The binder, a nanobody, covers a patch made mostly of β-strands on the target, with one loop at its edge. The patch is largely polar and carries both acidic and basic side chains, with a few small or greasy residues among them. The target is the large ribosomal RNA subunit accumulation protein YceD from Legionella spiritensis, possibly only one domain of it. All structures and binding outcomes described here come from computation; none has been measured.

Target sequence: MLVRLRSAPLQTLQHIELELTERIPSYIDSPVNVQCDYRIEQRDDYYLMSLAVSGHLTVVCQRCLHSFPYHYSNHTDIAICASEEKAEKLMTDYDCIVAPNYTISLQDLIADELYLYTPENHPEKDTCDPGTTAYIRIDNAI

Starting nanobody: EVQLVESGGGVVQPGGSLRLSCVASRITDSFKMTAWYRQTPGNQRDWLATITDDGAAAYADSVKGRFTVSRDNAKNTVYLQMNSLRPEDTALYYCRDYVGNYWGQGTLVTVSS

Here is the predicted structure of the unmutated complex.
Amino acid sequence: MLVRLRSAPLQTLQHIELELTERIPSYIDSPVNVQCDYRIEQRDDYYLMSLAVSGHLTVVCQRCLHSFPYHYSNHTDIAICASEEKAEKLMTDYDCIVAPNYTISLQDLIADELYLYTPENHPEKDTCDPGTTAYIRIDNAI
Amino acid sequence: EVQLVESGGGVVQPGGSLRLSCVASRITDSFKMTAWYRQTPGNQRDWLATITDDGAAAYADSVKGRFTVSRDNAKNTVYLQMNSLRPEDTALYYCRDYVGNYWGQGTLVTVSS
């Protein structure tokens, strides 16, 4: 989904559901279905997007190779501006995107977040298959 | 560590009303984005409504016009006003803070004659 910030609803909370099939990390089952709540504020020479993304993922644990369900959740404040110079000034306060045409793809943003914030292994200790984890536990590795 | 506490659940007849409350144990980013969900046995949690710290709100189609989310910033509290309740609204209701990814324990709403 493309968001054209110059014509987007401002100051209103939008809720959408998205299906992602491209650029999904290999350890996450595709397609990925997420809910997205976002709000756009206009500033003098940039836009600020508050973006909350959530969904139920199926992740293949890279330690034991069994799948597990994962409740994905992430919130980001993102500044969208037209130049690298402006982005550098804003980076102390926000994550920044340079988009000279003020058009962004929500799927592309969310795919990048999945890569950064989804665990590759069972997040809870000792929930991997005992037979597999007994051979590869870090504390017992030679 | 932040705890969210939901309250206000109970038993009501169809067509009745309830108001749920969600209070955080500590001030975190001022409930910047807060949502209500509900869950029936054997199902995933369903999104109902989201509210921002300045009062902007969005609703699921299934509850739009019947449910209203609101907030009292002085009390660090988010509310869900539920009107025209139906038997299918029977569920465990959760609030969620998106910024810290915190969930409450839930409050049970039962709609039956």

Residues are numbered sequentially along each chain, not by an antibody scheme. In the starting model, the binder's CDR2 lies over target loop residue L13 and strand residues D37 and R39. T50 packs on L13 and D37 and hydrogen-bonds to D37; T52 packs on L13 and R39 and hydrogen-bonds to R39; D54 forms a salt bridge with R39; A58 packs on L13. From CDR3, R96 and N101 hydrogen-bond to target serines, Y98 reaches D37 and A52, and V99 packs on H75. M33 of CDR1 sits on S50, while framework residues Y37 and W47 touch Q35 and H15. This design is the first parent.

### Variant 1: A to D at position 58

The replacement is A to D at position 58, late in CDR2. It is disfavored by the calculation, and the parent stays. In the parent, A58 packs its small side chain on the target's L13. The model does not settle on a reliable placement for D58, so its contacts cannot be read. A likely reason for the loss is that a charged group sits poorly against a greasy leucine.

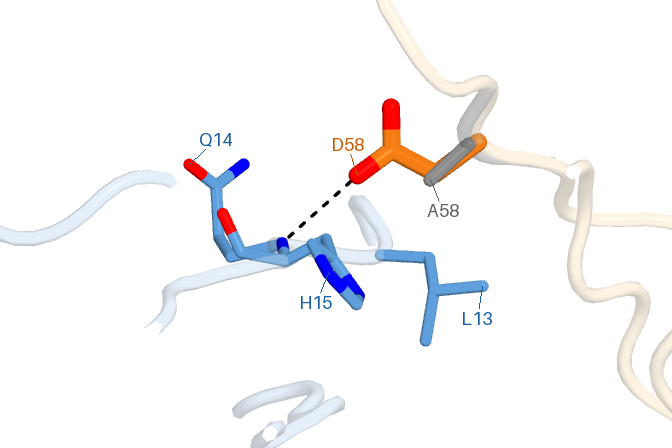
A to D at position 58, with the old side chain in gray, the new one in orange and target residues L13, Q14 and H15 in blue. In every panel, a dashed line is a polar contact in that particular model; the text counts only contacts that most of the models share.

### Variant 2: A to F at position 58

The same alanine now becomes phenylalanine: A to F at position 58. The variant is inferior by the score, and the parent is kept. A58 rests on the target's L13, and F58 has no dependable modelled position to compare with it. Phenylalanine is nonpolar, as L13 is, so polarity is not the obvious problem; its bulk probably is, in a place filled by a very small side chain.

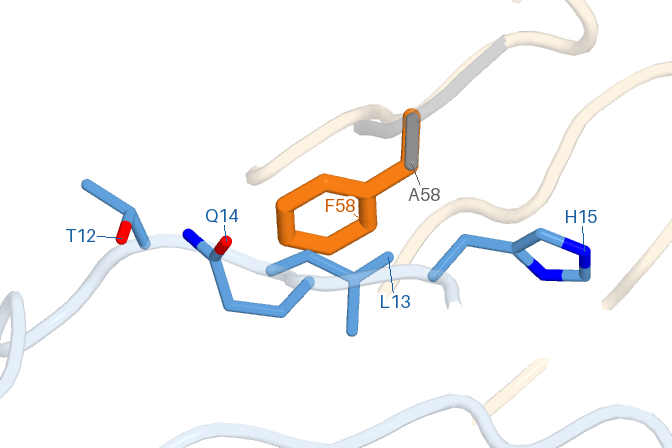
A to F at position 58, laid onto the parent's pose, with target residues T12, L13, Q14 and H15.

### Variant 3: A to W at position 58

This replacement is A to W at position 58, placing the largest natural side chain where A58 packs on the target's L13. Computed binding goes down, and the parent is unchanged. The model gives no trustworthy arrangement for W58. As an inference, size again seems the simplest explanation, since tryptophan has plenty of surface to offer a leucine but needs far more room than alanine.

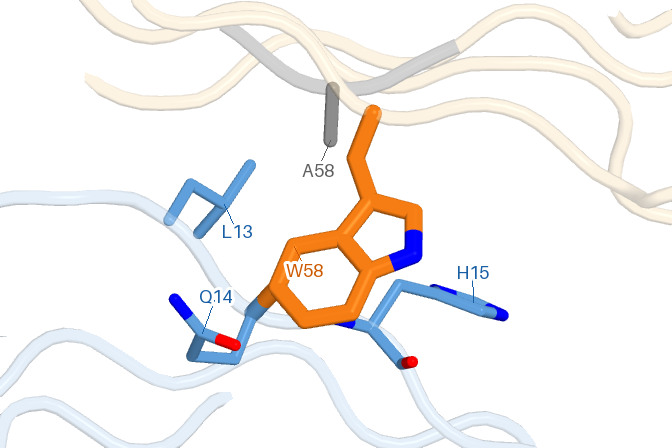
A to W at position 58, with target residues L13, Q14 and H15.

### Variant 4: T to V at position 50

At the start of CDR2, the replacement is T to V at position 50. The modelled interface deteriorates, and the parent carries on. T50 does two jobs there: it packs on the target's L13 and D37, and it hydrogen-bonds to D37. Valine is close to threonine in size but has no hydroxyl group. Its pose is too uncertain to interpret, though losing the polar partner for D37 plausibly accounts for the drop.

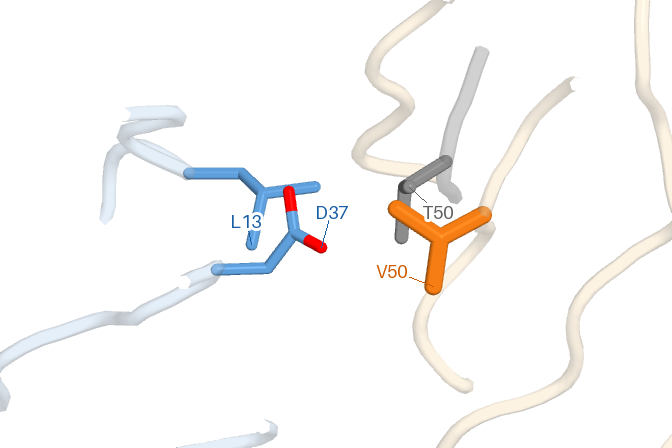
T to V at position 50, with target residues L13 and D37.

### Variant 5: D to L at position 54

The replacement is D to L at position 54, in CDR2. It is predicted to diminish binding, so the parent remains. D54 forms a salt bridge with the target's R39, pairing a negative charge with a positive one. Leucine has no charge to offer in return, which probably explains the result. Where L54 would lie is not resolved with any confidence.

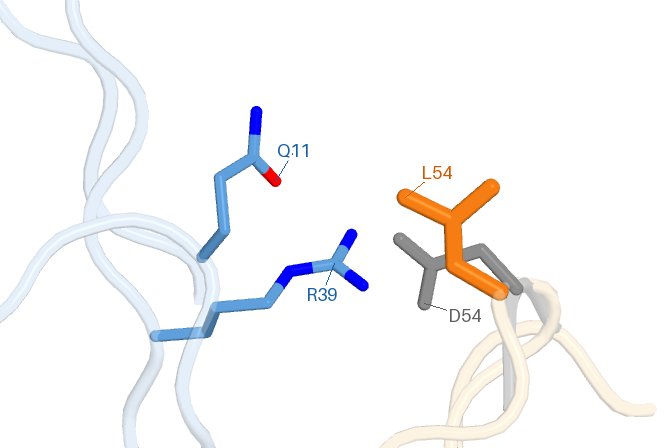
D to L at position 54, with target residues Q11 and R39.

### Variant 6: N to H at position 101

In CDR3, the replacement is N to H at position 101. The calculation disfavors it, and the parent stands. N101 packs on the target's S73 and hydrogen-bonds to it. Histidine is also polar and could in principle form a hydrogen bond, so the larger ring may simply fit less well beside this small serine. The model leaves the position of H101 unclear.

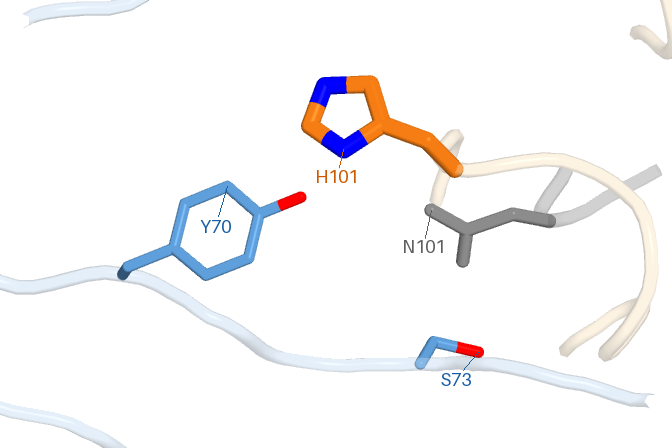
N to H at position 101, with target residues Y70 and S73.

### Variant 7: A to G at position 57

The replacement is A to G at position 57, next to A58 in CDR2. The variant is inferior by the score, and the parent is retained. A57 makes only marginal contact with the target's L13, so removing its methyl group takes little away from the interface directly. G57 has no reliable modelled placement, and the contacts do not explain the loss. Glycine's extra backbone freedom is one possible cause.

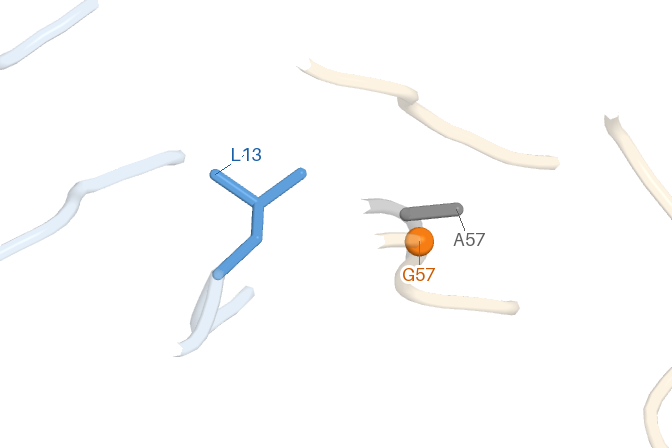
A to G at position 57, with target residue L13.

### Variant 8: T to G at position 52

Still in CDR2, the replacement is T to G at position 52. It is favored by the calculation, and this variant becomes the parent. The gain comes despite clear losses: T52 packs on the target's L13 and R39 and hydrogen-bonds to R39, whereas G52 only grazes R39. The hydrogen bonds from R96 and N101 to S73 also disappear. In exchange, the binder's M33 now packs on L13, Y38 and A52. This added nonpolar contact may outweigh what is lost.

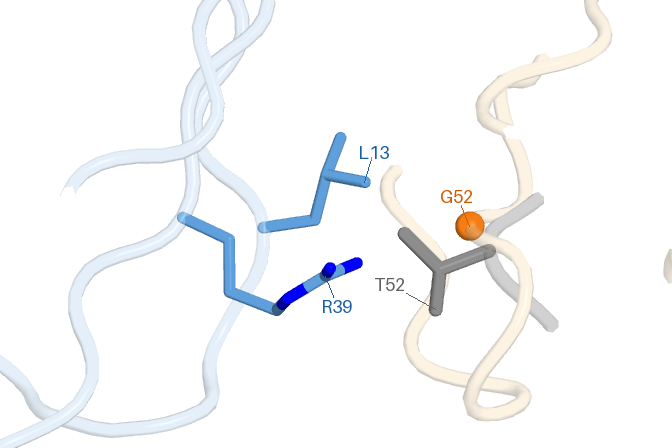
T to G at position 52, with target residues L13 and R39.

### Variant 9: A to D at position 58, with G52

A to D at position 58 returns, now beside G52. It is far inferior by the score, and the G52 parent is kept. A58 still packs on the target's L13 in this parent, and D58 again lacks a well-defined pose. The result agrees in direction with the earlier test, and the same inference holds: a negative charge is a poor match for leucine.

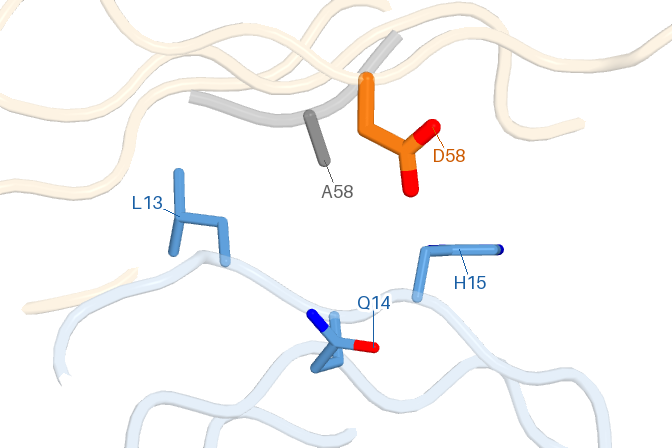
A to D at position 58 in the G52 parent, with target residues L13, Q14 and H15.

### Variant 10: Y to T at position 98

The replacement is Y to T at position 98, in CDR3. Computed binding goes down sharply, and the parent does not change. Y98 is a busy residue: it hydrogen-bonds to the target's D37, packs on A52 and S54, and makes a hydrogen bond to S73 through its own backbone. Threonine keeps a hydroxyl group but is much shorter, so it probably cannot span the same area. No confident position emerges for T98.

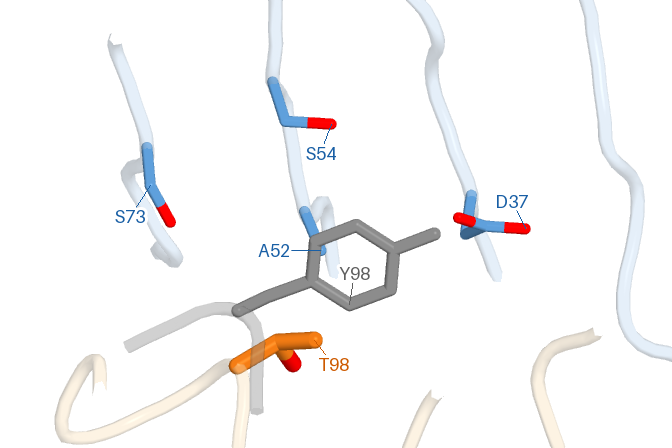
Y to T at position 98, with target residues D37, A52, S54 and S73.

### Variant 11: V to S at position 99

Next along CDR3, the replacement is V to S at position 99. The calculation finds it about level with the parent, which is therefore kept. V99 packs on the target's H75; S99 hardly reaches it. Meanwhile the binder's M33 gains packing on H75, which may make up for the smaller, more polar side chain.

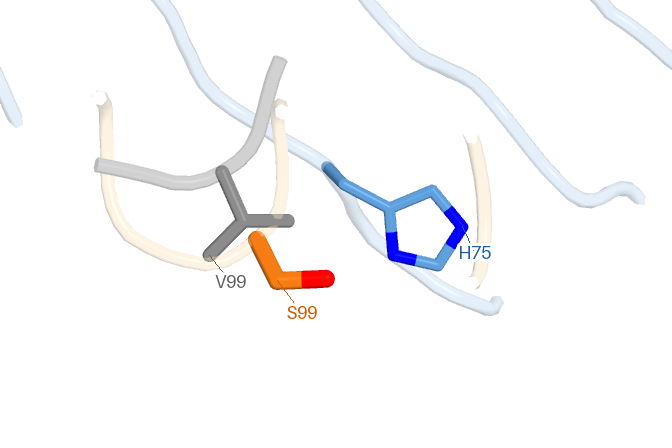
V to S at position 99, with target residue H75.

### Variant 12: A to S at position 58

The replacement is A to S at position 58, a change of little more than one hydroxyl group. Even so, it is strongly disfavored by the calculation, and the parent stays. A58 packs on the target's L13, while S58 cannot be placed with confidence. Serine is nearly as small as alanine, so polarity beside leucine is the likelier fault, though the size of the drop is more than the contacts explain.

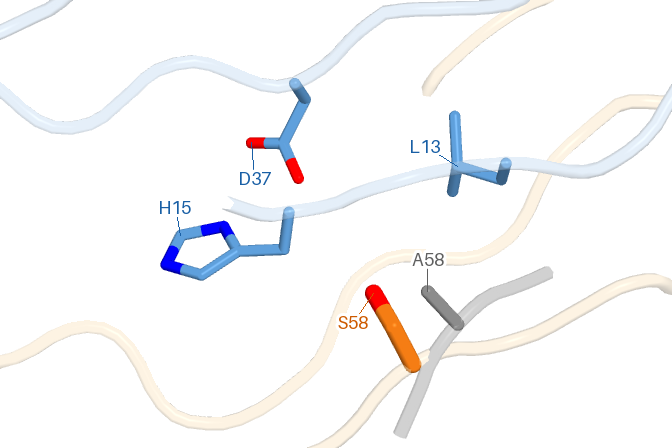
A to S at position 58, with target residues L13, H15 and D37.

### Variant 13: R to G at position 96

At the start of CDR3, the replacement is R to G at position 96. Computed binding is essentially unchanged, and the parent is not replaced. R96 hydrogen-bonds to the target's S54; G96 has no side chain and makes no lasting contact. Elsewhere, the binder's W103 begins to pack on H71, which might compensate. In this parent, the R96 hydrogen bond appears to be dispensable.

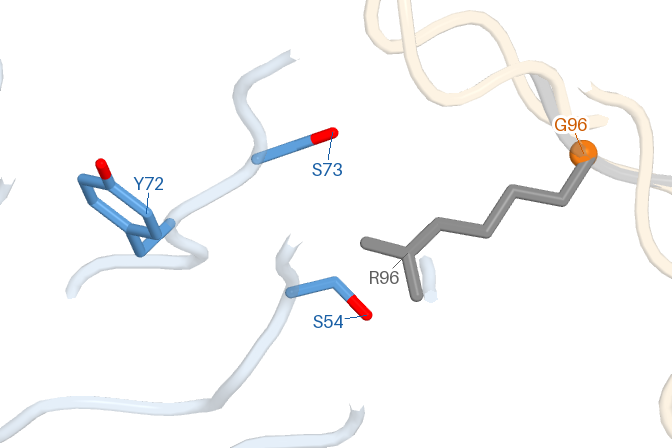
R to G at position 96, with target residues S54, Y72 and S73.

### Variant 14: D to L at position 97

The replacement is D to L at position 97, in CDR3. The modelled interface deteriorates, so the parent carries on. Neither D97 nor L97 holds a steady contact with the target, so the interface offers no direct explanation. An effect on the loop's own shape is possible, but the contacts cannot show it.

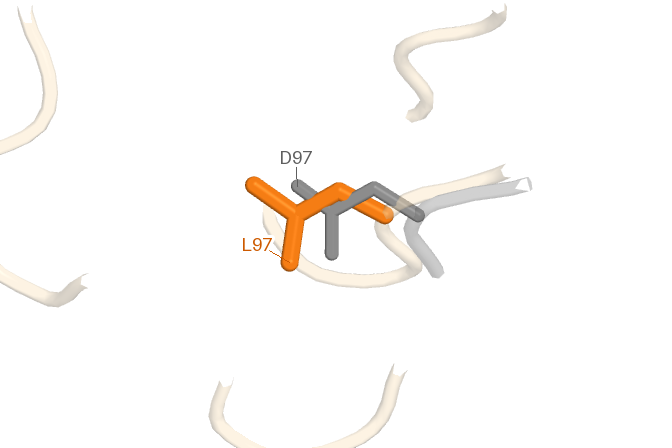
D to L at position 97, where no target residue is close enough to be drawn.

### Variant 15: A to V at position 58

The replacement is A to V at position 58. It scores on a par with the parent, which remains in place. Where A58 packs on the target's L13, V58 packs on both L13 and H15. Valine is nonpolar and only modestly larger than alanine, which probably explains why it is tolerated. The additional contact with H15 brings no predicted gain.

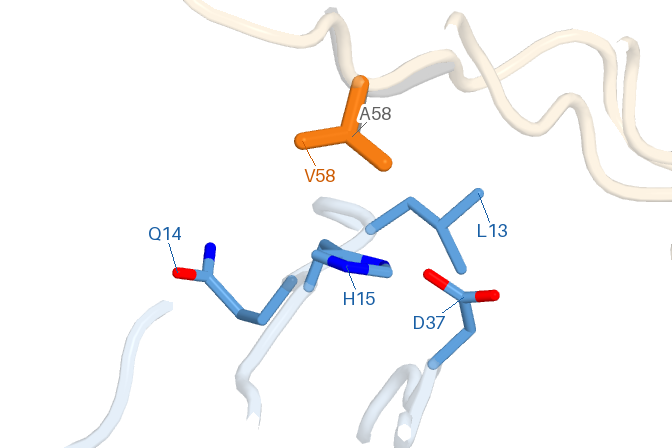
A to V at position 58, with target residues L13, Q14, H15 and D37.

### Variant 16: T to K at position 50

The replacement is T to K at position 50. It is predicted to diminish binding severely, and the parent stays. T50 packs on the target's L13 and D37 and hydrogen-bonds to D37. Lysine's positive charge might seem to suit D37, but the model finds no dependable pose for K50. The long, charged chain is probably a poor substitute for a compact one next to L13.

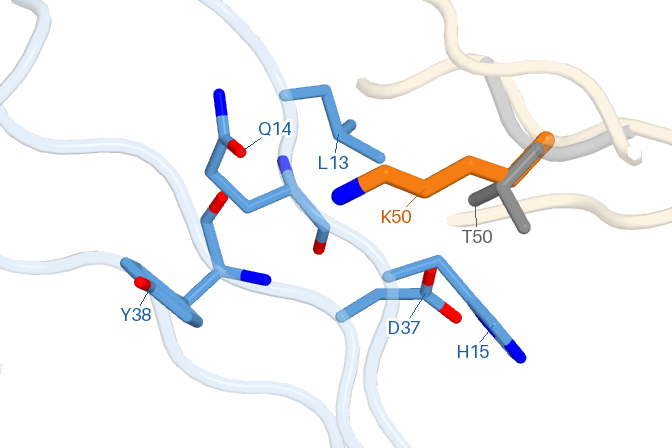
T to K at position 50, laid onto the parent's pose, with target residues L13, Q14, H15, D37 and Y38.

### Variant 17: Y to R at position 98

The replacement is Y to R at position 98. It is far superior by the score and becomes the new parent. Y98 hydrogen-bonds to the target's D37, packs on A52 and S54, and bonds to S73 through its backbone. R98 instead forms a salt bridge with D37, hydrogen-bonds to S54 and to the backbone of Q35 and A52, and still packs on A52. M33 loses its packing on L13 and A52, and N101 its hydrogen bond to the backbone of H71. Arginine's positive charge opposite D37 is the likeliest source of the gain.

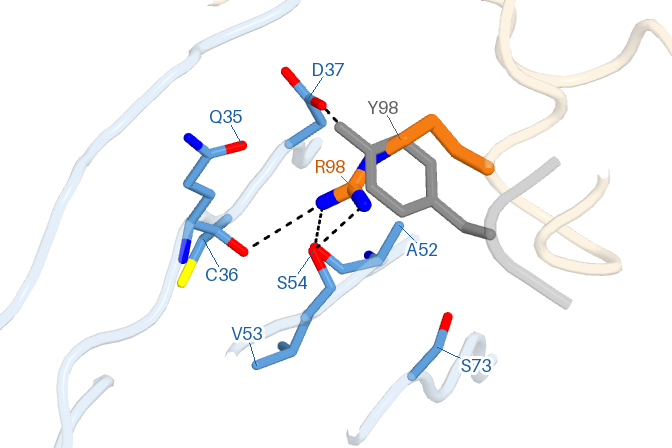
Y to R at position 98, with target residues Q35, C36, D37, A52, V53, S54 and S73.

### Variant 18: R to T at position 96

With R98 in place, the replacement is R to T at position 96. The variant is disfavored by the calculation, and the parent is kept. R96 hydrogen-bonds to the target's S54; T96 has no steady contact. The binder's Y37 gains packing on Q35, but K32 no longer packs on H75. Since glycine at 96 costs nothing in the earlier parent, the lost hydrogen bond alone may not explain this result.

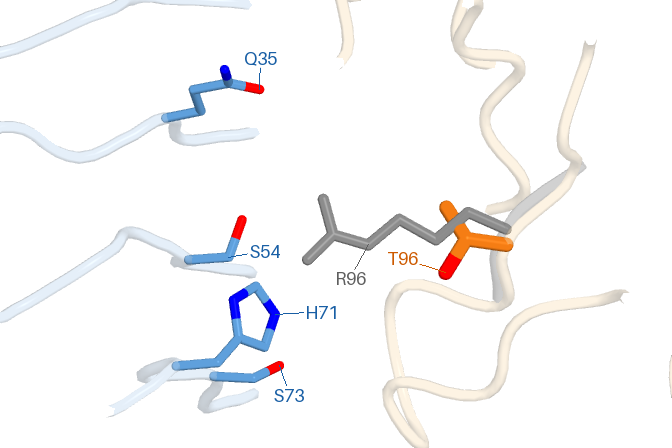
R to T at position 96, with target residues Q35, S54, H71 and S73.

### The final design and what this target wants

The best design overall carries G52 and R98, and is predicted to bind far better than the starting nanobody.

Final nanobody: EVQLVESGGGVVQPGGSLRLSCVASRITDSFKMTAWYRQTPGNQRDWLATIGDDGAAAYADSVKGRFTVSRDNAKNTVYLQMNSLRPEDTALYYCRDRVGNYWGQGTLVTVSS

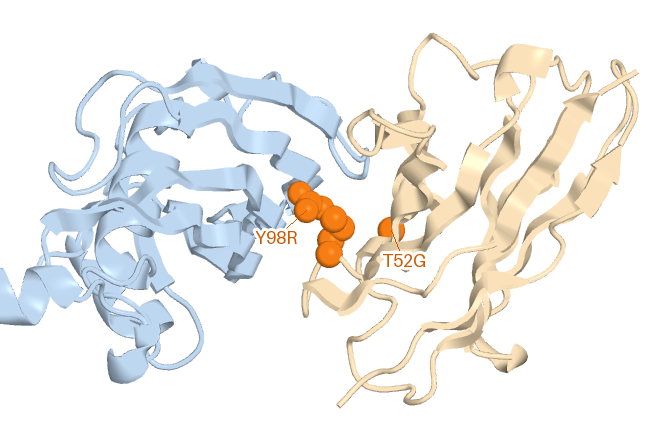
The whole final complex, with the target in pale blue, the binder in pale orange and the side chains that differ from the start as orange spheres.

The predictions favor a binder that answers the target's charges. Position 98 matters most among those tested: a long, positively charged arginine meets D37 and nearby strand residues, tyrosine is weaker, and short threonine is strongly disfavored. Arginine is tested there only alongside G52. At position 54, an acidic side chain suits R39, and leucine does not. In the final model, D53 also pairs with R39, and K32 with D77.

Next to L13, position 58 favors a small, nonpolar side chain. Alanine and valine score alike, while charged, polar or bulky aromatic replacements are disfavored. Position 50 favors compact, polar threonine, which can both touch L13 and hydrogen-bond to D37; valine and lysine each fall short. Asparagine at 101 is preferred to histidine beside S73.

Other positions call for more caution. Glycine at 52 helps although it gives up direct contacts, so a contact in a model is not always worth keeping. Position 99 accepts valine or serine. Position 96 accepts glycine in one parent but disfavors threonine in another, so its needs remain unsettled. Changes at 57 and 97 are disfavored for reasons the contacts do not reveal, which argues for leaving both alone.